Scientist: The target is a PaaX family transcriptional regulator from Nocardioides.

Target sequence: MHARSALFDVYGDHLRTRGHRAAVADLVRLLAPIGIAAPAVRTAISRMVSQGWLEPATVEGHRGYAASPQAIRRLEEASERIYRRRDTRWDGCWQLLFLDPFPSRTVRAAVLRDLPYLGYAELDDRVWVSPWVRAELGETLARAGAGATTARATDFDPPGSPVRAWDIEAIGAEYAAWLDDAAASVEAHLAAHDDPQEAAFAARFHLVHEWRKFLFTDPGLPRELLPDDWAGRRATDYFRREAGRLASASEAFVARTLTSA

Starting binder sequence: MLERLEELYERYREYLSEDIQEAAERLIDAFRNNPDEIEEYFNELFSALEEEPDWNEPLEKFYDGLMEIALDYFDDDDYDFDRV

Co-folded model of the target and the binder:
């Protein structure tokens, strides 16, 4: 697990109720059970600061870092997708994005990296589609230096044809493969630590980390567009159950680690 | 690299606690005499700074300067950090 990804997971999952900030010493201690060495934590923090994701802060008199307003918005959107805290029914409208010609290959690379995370997929050359309105689209394009025209559409023929922008079968196979090993992985992480709270934290942290990877490929397509037995449904049910089962002991470990001064 | 570290230390030395001064001097000595220990002594110095309870502007500037030196020293190790 890379230190930058782990830090995003910490700020997104464990620091929301703590002012989006922590001391460096606490972050180093928190990530040690995950197998991330202190130098890796420090250098990842420095790069996240230079990229505008973290800002220096004093945390109870110690050197620490706070998530920037930009980072907070992105982390809150990811949390909603991971845990599906809001039930959002699809209104039947597709969000279309017609990208202007890219001014550089750097801009192109940034857009092609960021749009899938927002739930957009390429339907045709420079034509992208999503089932969901994403508030951060405008900011994402502006940050990359890209321009676009947007539209909404309901009258595709055949109906639902924009689903072809995603390989639903391949995404489902990834969920099924992950699910085949998920329970063994959780038990292995639990067994790797003697302390029950530390073990629960490590197991849950890895579980959530693996689950976040699906945010890059799975936009949360509306249920009516998916097969009834699509593996993503079973994987989601398993994730919610197991992340919930481990949450209390995991949070107890986090609380004792982030408040030890 | 050693010259940068020595200049940084000399500039902020009087603001640093005795424990931090000792950790910094061990790191400086490792650059001269024991390159195999450099990573360990970076970690010890960073840890000492991060545990300091009375964080202030001289400590911030020393820490930031130290981080720049460490990033340049461990440049090959940073390749895997930018996976996004």
């Amino acid at each position: 697990m890379h230190a930058r990804s782990a830090l995003f997971d910490v700020y997104g999952d464990h620091l929301r109720t703590r002012g989006h900030r922590a001391a460096v010493a606490d972050l180093v201690r928190l990530l040690a059970p995950i197998g991330i060495a202190a130098p890796a934590v420090r250098t990842a923090i420095s790069r996240m600061v230079s990229q505008g994701w973290l800002e220096p802060a004093t945390v109870e008199g110690h050197r620490g870092y706070a998530a920037s307003p930009q980072a907070i918005r992105r982390l809150e959107e990811a949390s909603e997708r991971i845990y599906r805290r809001r039930d959002t029914r699809w209104d039947g409208c597709w969000q279309l994005l017609f990208l202007d010609p890219f001014p550089s290959r750097t801009v192109r690379a940034a857009v092609l990296r960021d749009l899938p995370y927002l739930g957009y997929a390429e339907l045709d050359d420079r034509v992208w589609v999503s089932p969901w309105v994403r508030a951060e689209l405008g900011e994402t394009l502006a940050r990359a230096g890209a321009g676009a025209t947007t539209a909404r559409a309901t009258d595709f023929d055949p109906p639902g044809s924009p689903v072809r922008a995603w390989d639903i079968e391949a995404i489902g196979a990834e969920y099924a493969a992950w699910l085949d090993d998920a329970a063994a992985s959780v038990e292995a992480h639990l067994a790797a630590h003697d302390d029950p709270q530390e073990a629960a934290f490590a197991a849950r942290f890895h579980l959530v980390h693996e689950w976040r990877k699906f945010l890059f490929t799975d936009p949360g397509l509306p249920r009516e567009l998916l097969p009834d037995d699509w593996a993503g449904r079973r994987a989601t049910d398993y994730f919610r159950r197991e992340a919930g089962r481990l949450a209390s002991a995991s949070e107890a470990f986090v609380a004792r680690t982030l408040t030890s001064a | 690299m050693l010259e940068r570290l020595e200049e940084l230390y000399e500039r902020y030395r009087e603001y640093l606690s005795e424990d931090i001064q000792e950790a910094a001097e061990r790191l400086i000595d490792a650059f001269r005499n024991n390159p195999d220990e450099i990573e360990e002594y970076f970690n010890e110095l960073f840890s000492a700074l991060e545990e300091e309870p009375d964080w202030n502007e001289p400590l911030e500037k020393f820490y930031d300067g130290l981080m720049e030196i460490a990033l340049d020293y461990f440049d090959d190790d940073d390749y895997d950090f930018d996976r996004v």

Colleague: Nothing here is measured, and every structure and effect on binding is a model's prediction.

Scientist: How does the first step, p.Phe46Asp + p.Glu60Ser, compare with the starting binder?

Colleague: It probably underperforms by a wide margin. In the parent sequence, Phe46 on helix 3 lies against the target's Arg42, while the binder's Glu60 on helix 4 only grazes target Thr58 and Arg63. The variant cannot be placed reliably on the target. Losing the aromatic ring is the likelier cause, though this step cannot separate the replacements.

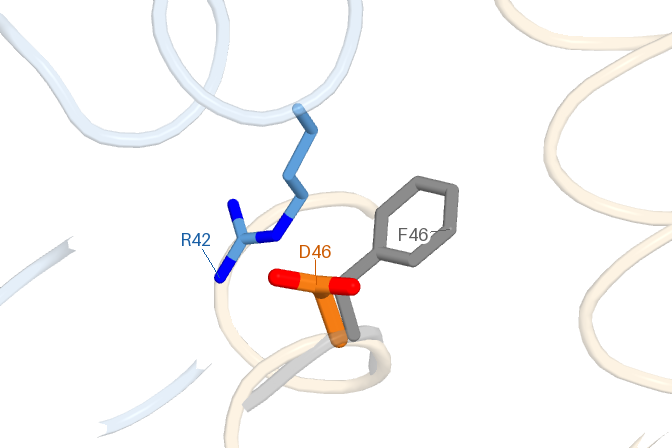
The p.Phe46Asp replacement beside target Arg42, overlaid on the parent's pose, with the old side chain gray, the new one orange and the target blue. Dashes in these pictures mark polar contacts in a single prediction; the description keeps to bonds found in a majority of the models.

Scientist: Is p.Tyr63Asp + p.Asp78Ser an upgrade?

Colleague: No, a large predicted downgrade. The binder's Tyr63, on helix 4, rests against the target's Arg63, and its loop residue Asp78 nestles against target Arg47 in a salt bridge. With both replaced, no dependable pose emerges. Aspartate lacks tyrosine's broad face and serine lacks aspartate's charge, so either loss could matter.

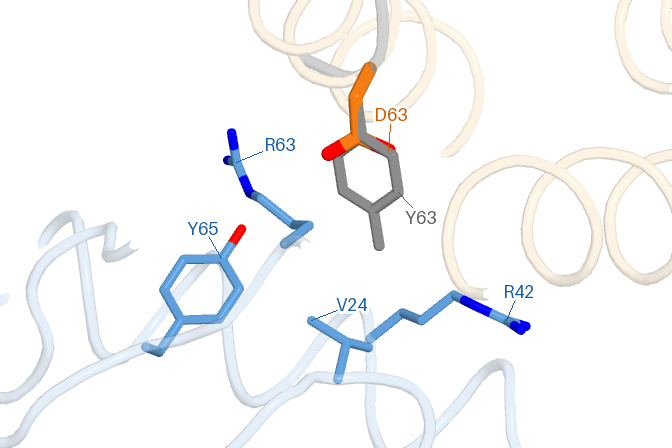
The p.Tyr63Asp replacement, overlaid on the parent's pose, with target Val24, Arg42, Arg63 and Tyr65.

Scientist: Is p.Tyr63Ala + p.Leu71Met likely to make the binder stickier?

Colleague: No, it is predicted to be less sticky, and its placement is uncertain. Alanine removes the ring that meets target Arg63, while methionine puts a more flexible chain where Leu71, also on helix 4, sits against target Thr43. Both variants lacking Tyr63 fare poorly, which suggests the ring matters, but each carries a second replacement.

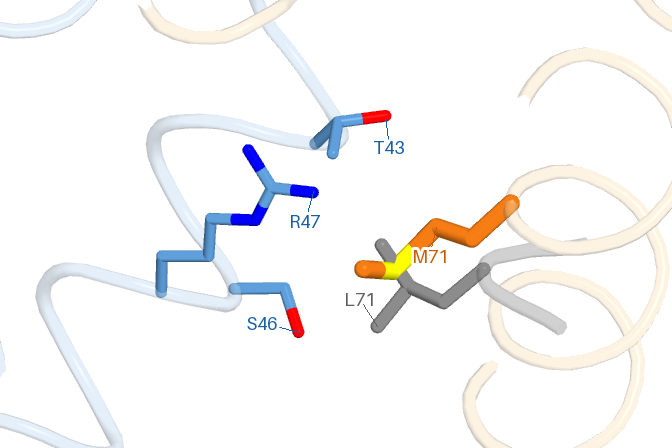
The p.Leu71Met replacement with target Thr43, Ser46 and Arg47.

Scientist: Would p.Glu51Gly + p.Val84Gln count as affinity maturation?

Colleague: No, predicted affinity stays flat. Glu51 on helix 3 forms a salt bridge with target Arg29, whereas glycine merely brushes target His62. At the binder's C-terminus, valine has no lasting contact, but glutamine lies against target Phe216.

The pose also moves. The binder's Trp55 loses its backbone hydrogen bond to target Gly61 and its packing with His62. Meanwhile, binder Glu39 meets target Pro39, Met67 meets target Ile45, and Glu50 gains a backbone hydrogen bond with His62. These exchanges may cancel out.

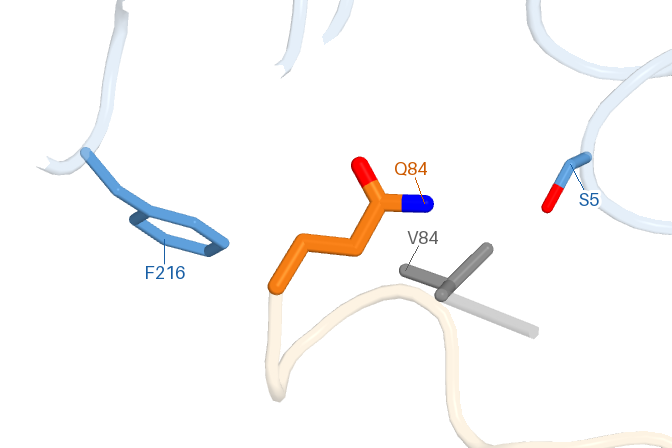
The p.Val84Gln replacement with target Ser5 and Phe216, the old binder overlaid on the new pose.

Scientist: How does p.Pro53Gly compare with the parent sequence?

Colleague: It probably matches it. Pro53, in the loop between helices 3 and 4, lightly touches target Gly61 and His62, and glycine keeps only the touch on Gly61. The binder shifts as in the previous step, with the same gains and losses elsewhere, and the Glu51 salt bridge to target Arg29 opens. Proline's rigidity seems dispensable here.

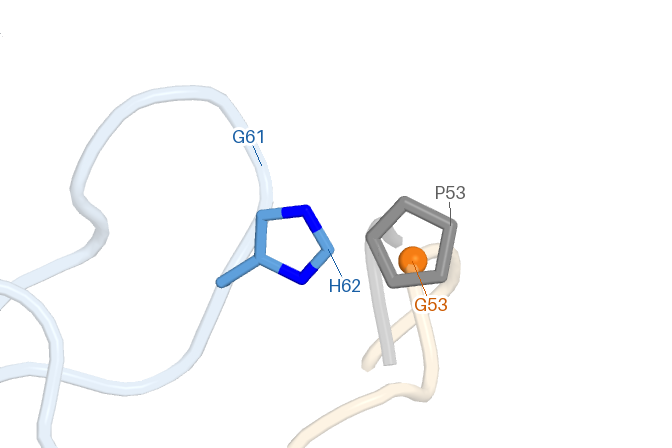
The p.Pro53Gly replacement with target Gly61 and His62.

Scientist: Is p.Glu60Gly an upgrade?

Colleague: No, more of a sidegrade in the predictions. The binder's Glu60 only skims target Thr58 and Arg63, and glycine still skims Arg63. The same new contacts appear at binder Glu39, Glu50 and Met67, while Trp55 loses its backbone bond to target Gly61. Since the Glu60 side chain appears expendable, suspicion for the first step falls further on p.Phe46Asp.

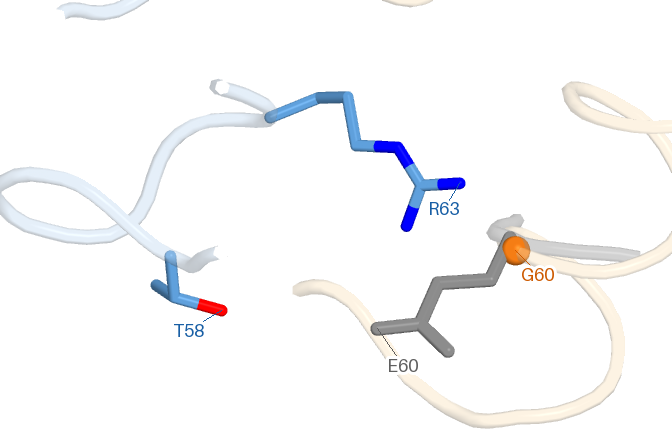
The p.Glu60Gly replacement with target Thr58 and Arg63.

Scientist: Should p.Glu51Arg make it stickier?

Colleague: No, binding is likely unchanged. Reversing the charge removes the salt bridge to target Arg29, and the new arginine just grazes target His62. In the shifted pose, the binder's Glu52 and Trp55 lose their hold on target Gly61 and His62, while its Glu39 and Phe74 settle against target Pro39 and its Met67 against Ile45. The salt bridge looks optional, perhaps because the binder can settle differently.

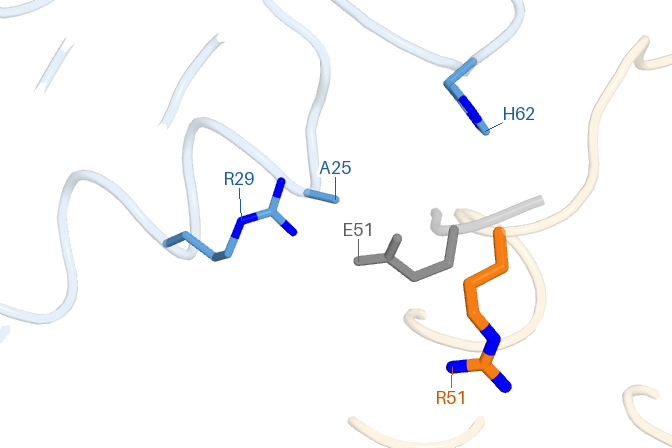
The p.Glu51Arg replacement with target Ala25, Arg29 and His62.

Scientist: Does p.Glu52Asp mature affinity?

Colleague: No, it erodes predicted affinity. Glu52, in the loop after helix 3, makes a backbone hydrogen bond with target His62, while aspartate has only glancing contact with Gly61 and His62. Binder Glu50 picks up a backbone bond to His62, and Val84 reaches target Phe8. The shorter side chain may favor another loop shape, but the contacts don't fully explain the drop, since the previous step loses that Glu52 bond without penalty.

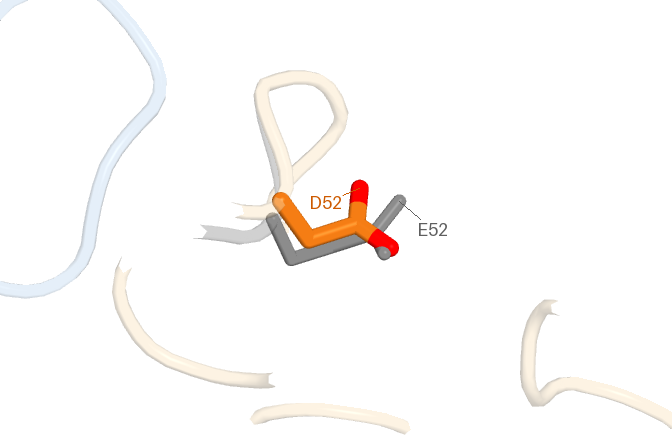
The p.Glu52Asp replacement, with no target residue near enough to draw.

Scientist: How would you rate p.Ser47Asp against the parent sequence?

Colleague: Probably about level. On helix 3, serine's hydrogen bond to target Arg42 becomes a salt bridge. The binder shifts, bringing its Glu39 and Phe74 against target Pro39, but its Glu52 and Trp55 give up their contacts with target Gly61 and His62. Aspartate suits the arginine chemically, yet the loop's losses may offset any benefit. The starting binder remains the parent sequence.

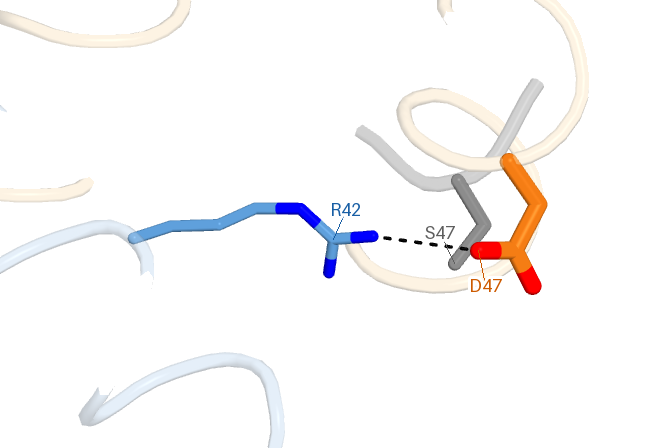
The p.Ser47Asp replacement with target Arg42.

Scientist: Is p.Glu39Phe an upgrade?

Colleague: Yes, a predicted upgrade. Glu39 on helix 3 scarcely reaches the target's Pro39, whereas phenylalanine lies against it. Proline's nonpolar ring is a natural partner for an aromatic face, which plausibly explains the gain. Farther along the binder, Asp54 also gains a backbone-to-backbone hydrogen bond with target Gly61. This variant becomes the parent sequence.

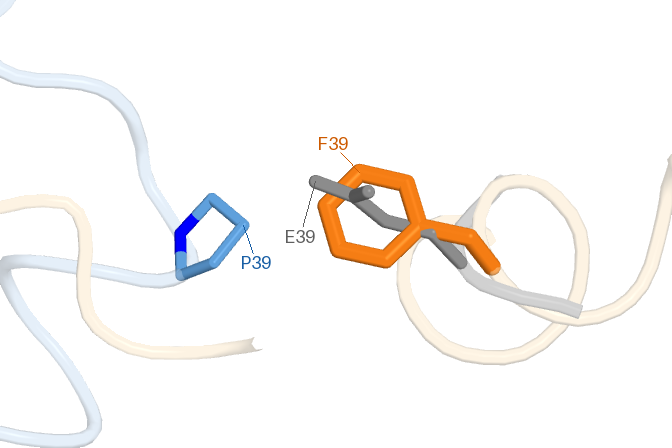
The p.Glu39Phe replacement with target Pro39.

Scientist: Is p.Asn43Phe likely to make that parent stickier?

Colleague: No, likely far less sticky. Asn43, one turn along helix 3, fits against target Pro39 and hydrogen-bonds to target Arg42. With phenylalanine, the binder finds no convincing position. The ring cannot make that hydrogen bond and may be too bulky for the space, so an aromatic near Pro39 is not helpful everywhere.

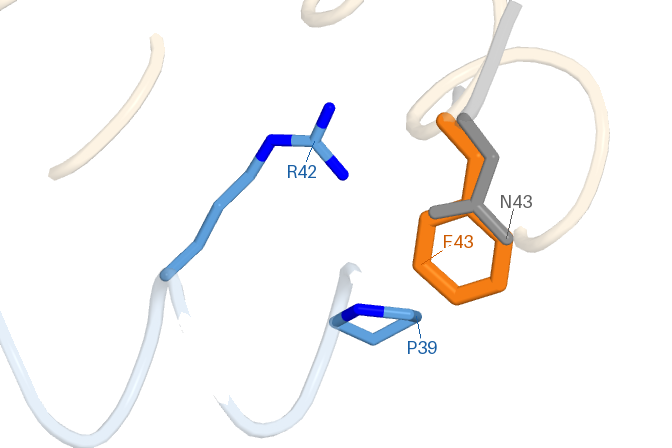
The p.Asn43Phe replacement with target Pro39 and Arg42.

Scientist: Would p.Phe46Asp by itself be affinity-maturing?

Colleague: No, it severely erodes predicted affinity. The ring's contact with target Arg42 is removed, and no trustworthy pose remains. This isolates a replacement from the first step, now on the newer parent. Although aspartate complements arginine's charge, this position seems to need a broad nonpolar surface against the arginine, and the ring may support the binder's own fold too.

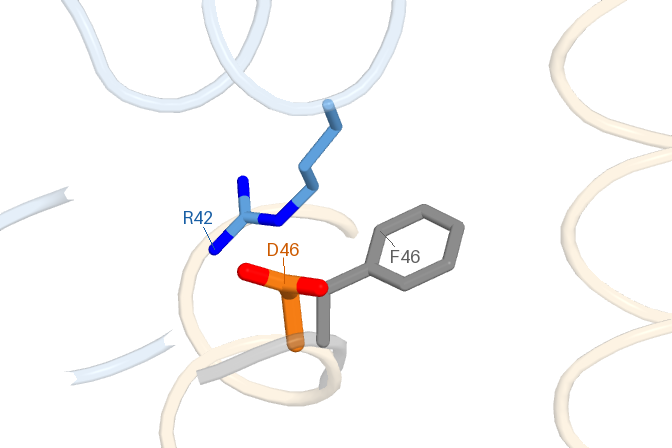
The p.Phe46Asp replacement, overlaid on the parent's pose, with target Arg42.

Scientist: How does p.Glu51Val + p.Glu52Asp compare?

Colleague: It probably underperforms the parent sequence badly. In this parent, Glu51 forms a salt bridge with target Arg29, and both glutamates make backbone hydrogen bonds with target His62. The variant's placement is unreliable. On the earlier parent, p.Glu52Asp is harmful alone, while position 51 tolerates glycine and arginine. Valine, which fits helices poorly, may add strain, but its share is unknown.

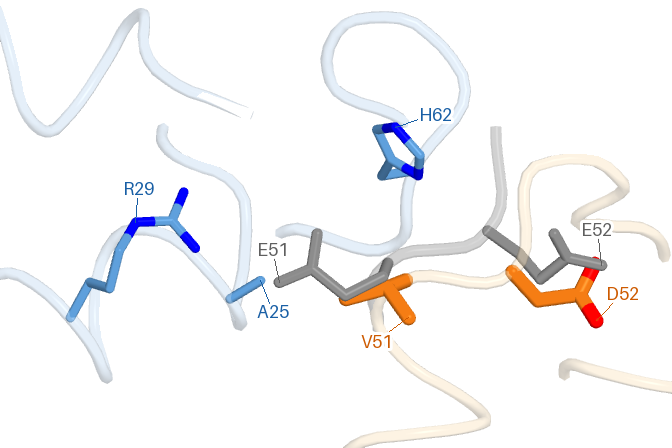
The p.Glu51Val + p.Glu52Asp replacements with target Ala25, Arg29 and His62.

Scientist: Is p.Pro53Gly + p.Phe74Tyr an upgrade?

Colleague: Yes, the predictions make it an upgrade, and it becomes the parent sequence. Glycine retains proline's light contact with target Gly61 and His62 and also brushes the target's Glu60. Phe74, in the loop after helix 4, has no persistent contact, while tyrosine skims target Pro39 and Thr43.

A freer loop or the added hydroxyl might help, but such faint contacts explain little. Although p.Pro53Gly alone is neutral on the starting binder, that is a different parent, so neither replacement can take the credit.

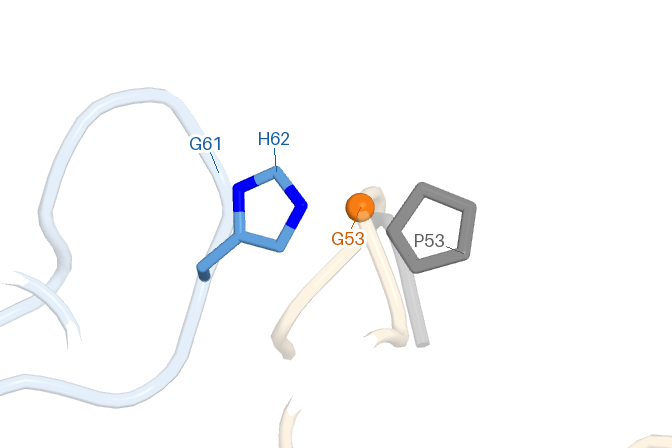
The p.Pro53Gly replacement with target Gly61 and His62.

Scientist: Would p.Leu71Asn make it stickier?

Colleague: No, likely less sticky. Leucine on helix 4 sits against target Thr43, and asparagine trades that for a hydrogen bond to target Ser46. The bond probably fails to repay the lost nonpolar contact and the cost of stripping water from an amide.

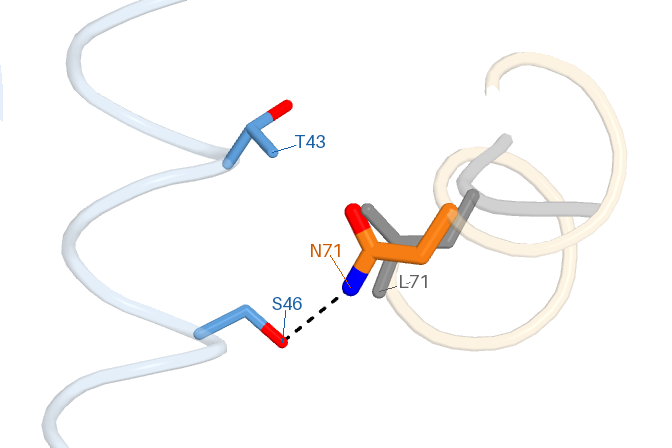
The p.Leu71Asn replacement with target Thr43 and Ser46.

Scientist: Does p.Ile38Val mature affinity?

Colleague: No, computed affinity stays flat. Neither isoleucine nor valine at this helix 3 position keeps contact with the target. Trimming a methyl group away from the interface apparently matters little, and the parent sequence stands.

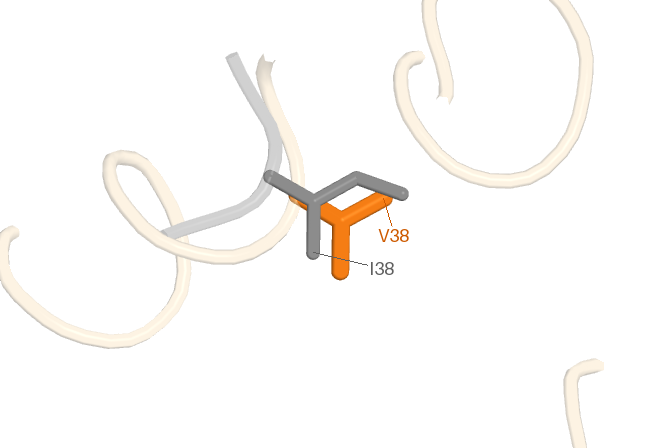
The p.Ile38Val replacement, with no target residue near enough to draw.

Scientist: And how does p.Val84Gln alone compare?

Colleague: It probably matches the parent sequence, so it is not kept. The terminal valine grazes target Phe216, while glutamine rests against target His2. In the earlier paired step, glutamine meets Phe216 instead, suggesting a mobile tail whose contacts contribute little.

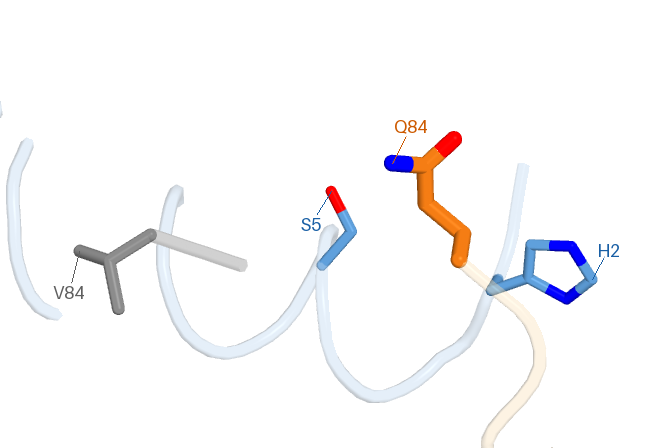
The p.Val84Gln replacement with target His2 and Ser5, the old binder overlaid on the new pose.

Scientist: Which design is best overall?

Colleague: The one carrying p.Glu39Phe + p.Pro53Gly + p.Phe74Tyr. It is predicted to bind far better than the starting binder, with a confidently modelled interface.

Final sequence: MLERLEELYERYREYLSEDIQEAAERLIDAFRNNPDEIFEYFNELFSALEEEGDWNEPLEKFYDGLMEIALDYYDDDDYDFDRV

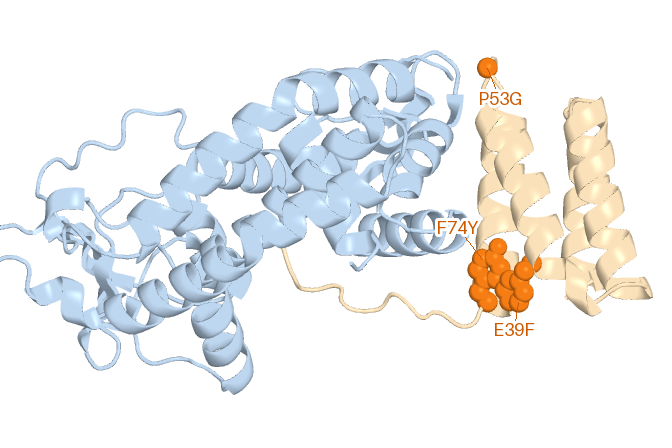
The whole final complex, with the target pale blue, the binder pale orange and the side chains that differ from the start as orange spheres.

Scientist: So what does this target want from a binder?

Colleague: The predictions favor surrounding target Arg42 with complementary side chains: aromatic Phe46, small polar Asn43, acidic Glu50 and nonpolar Met67. Beside them, hydrophobic Leu71 covers target Thr43. Target Arg63 is met by the rings of Tyr63 and Trp55 and the charge of Asp64, while the backbone of Asp54 and Trp55 bonds to target Gly61. Binder Asp78 and Phe81 reach target Arg47 and Arg4. Of these, positions 43, 46 and 71 have the clearest support, as each is tested alone.

They also favor phenylalanine at binder position 39, near target Pro39, although that contact is not prominent in the final model, and Gly53 with Tyr74 as a pair. Binder positions 38, 47, 51, 60 and 84 show some tolerance. The changes to avoid are aspartate at 46 or 52, a bulky ring at 43, asparagine at 71 and probably removal of the ring at 63. Here, a new hydrogen bond or salt bridge is not in itself enough to improve predicted binding.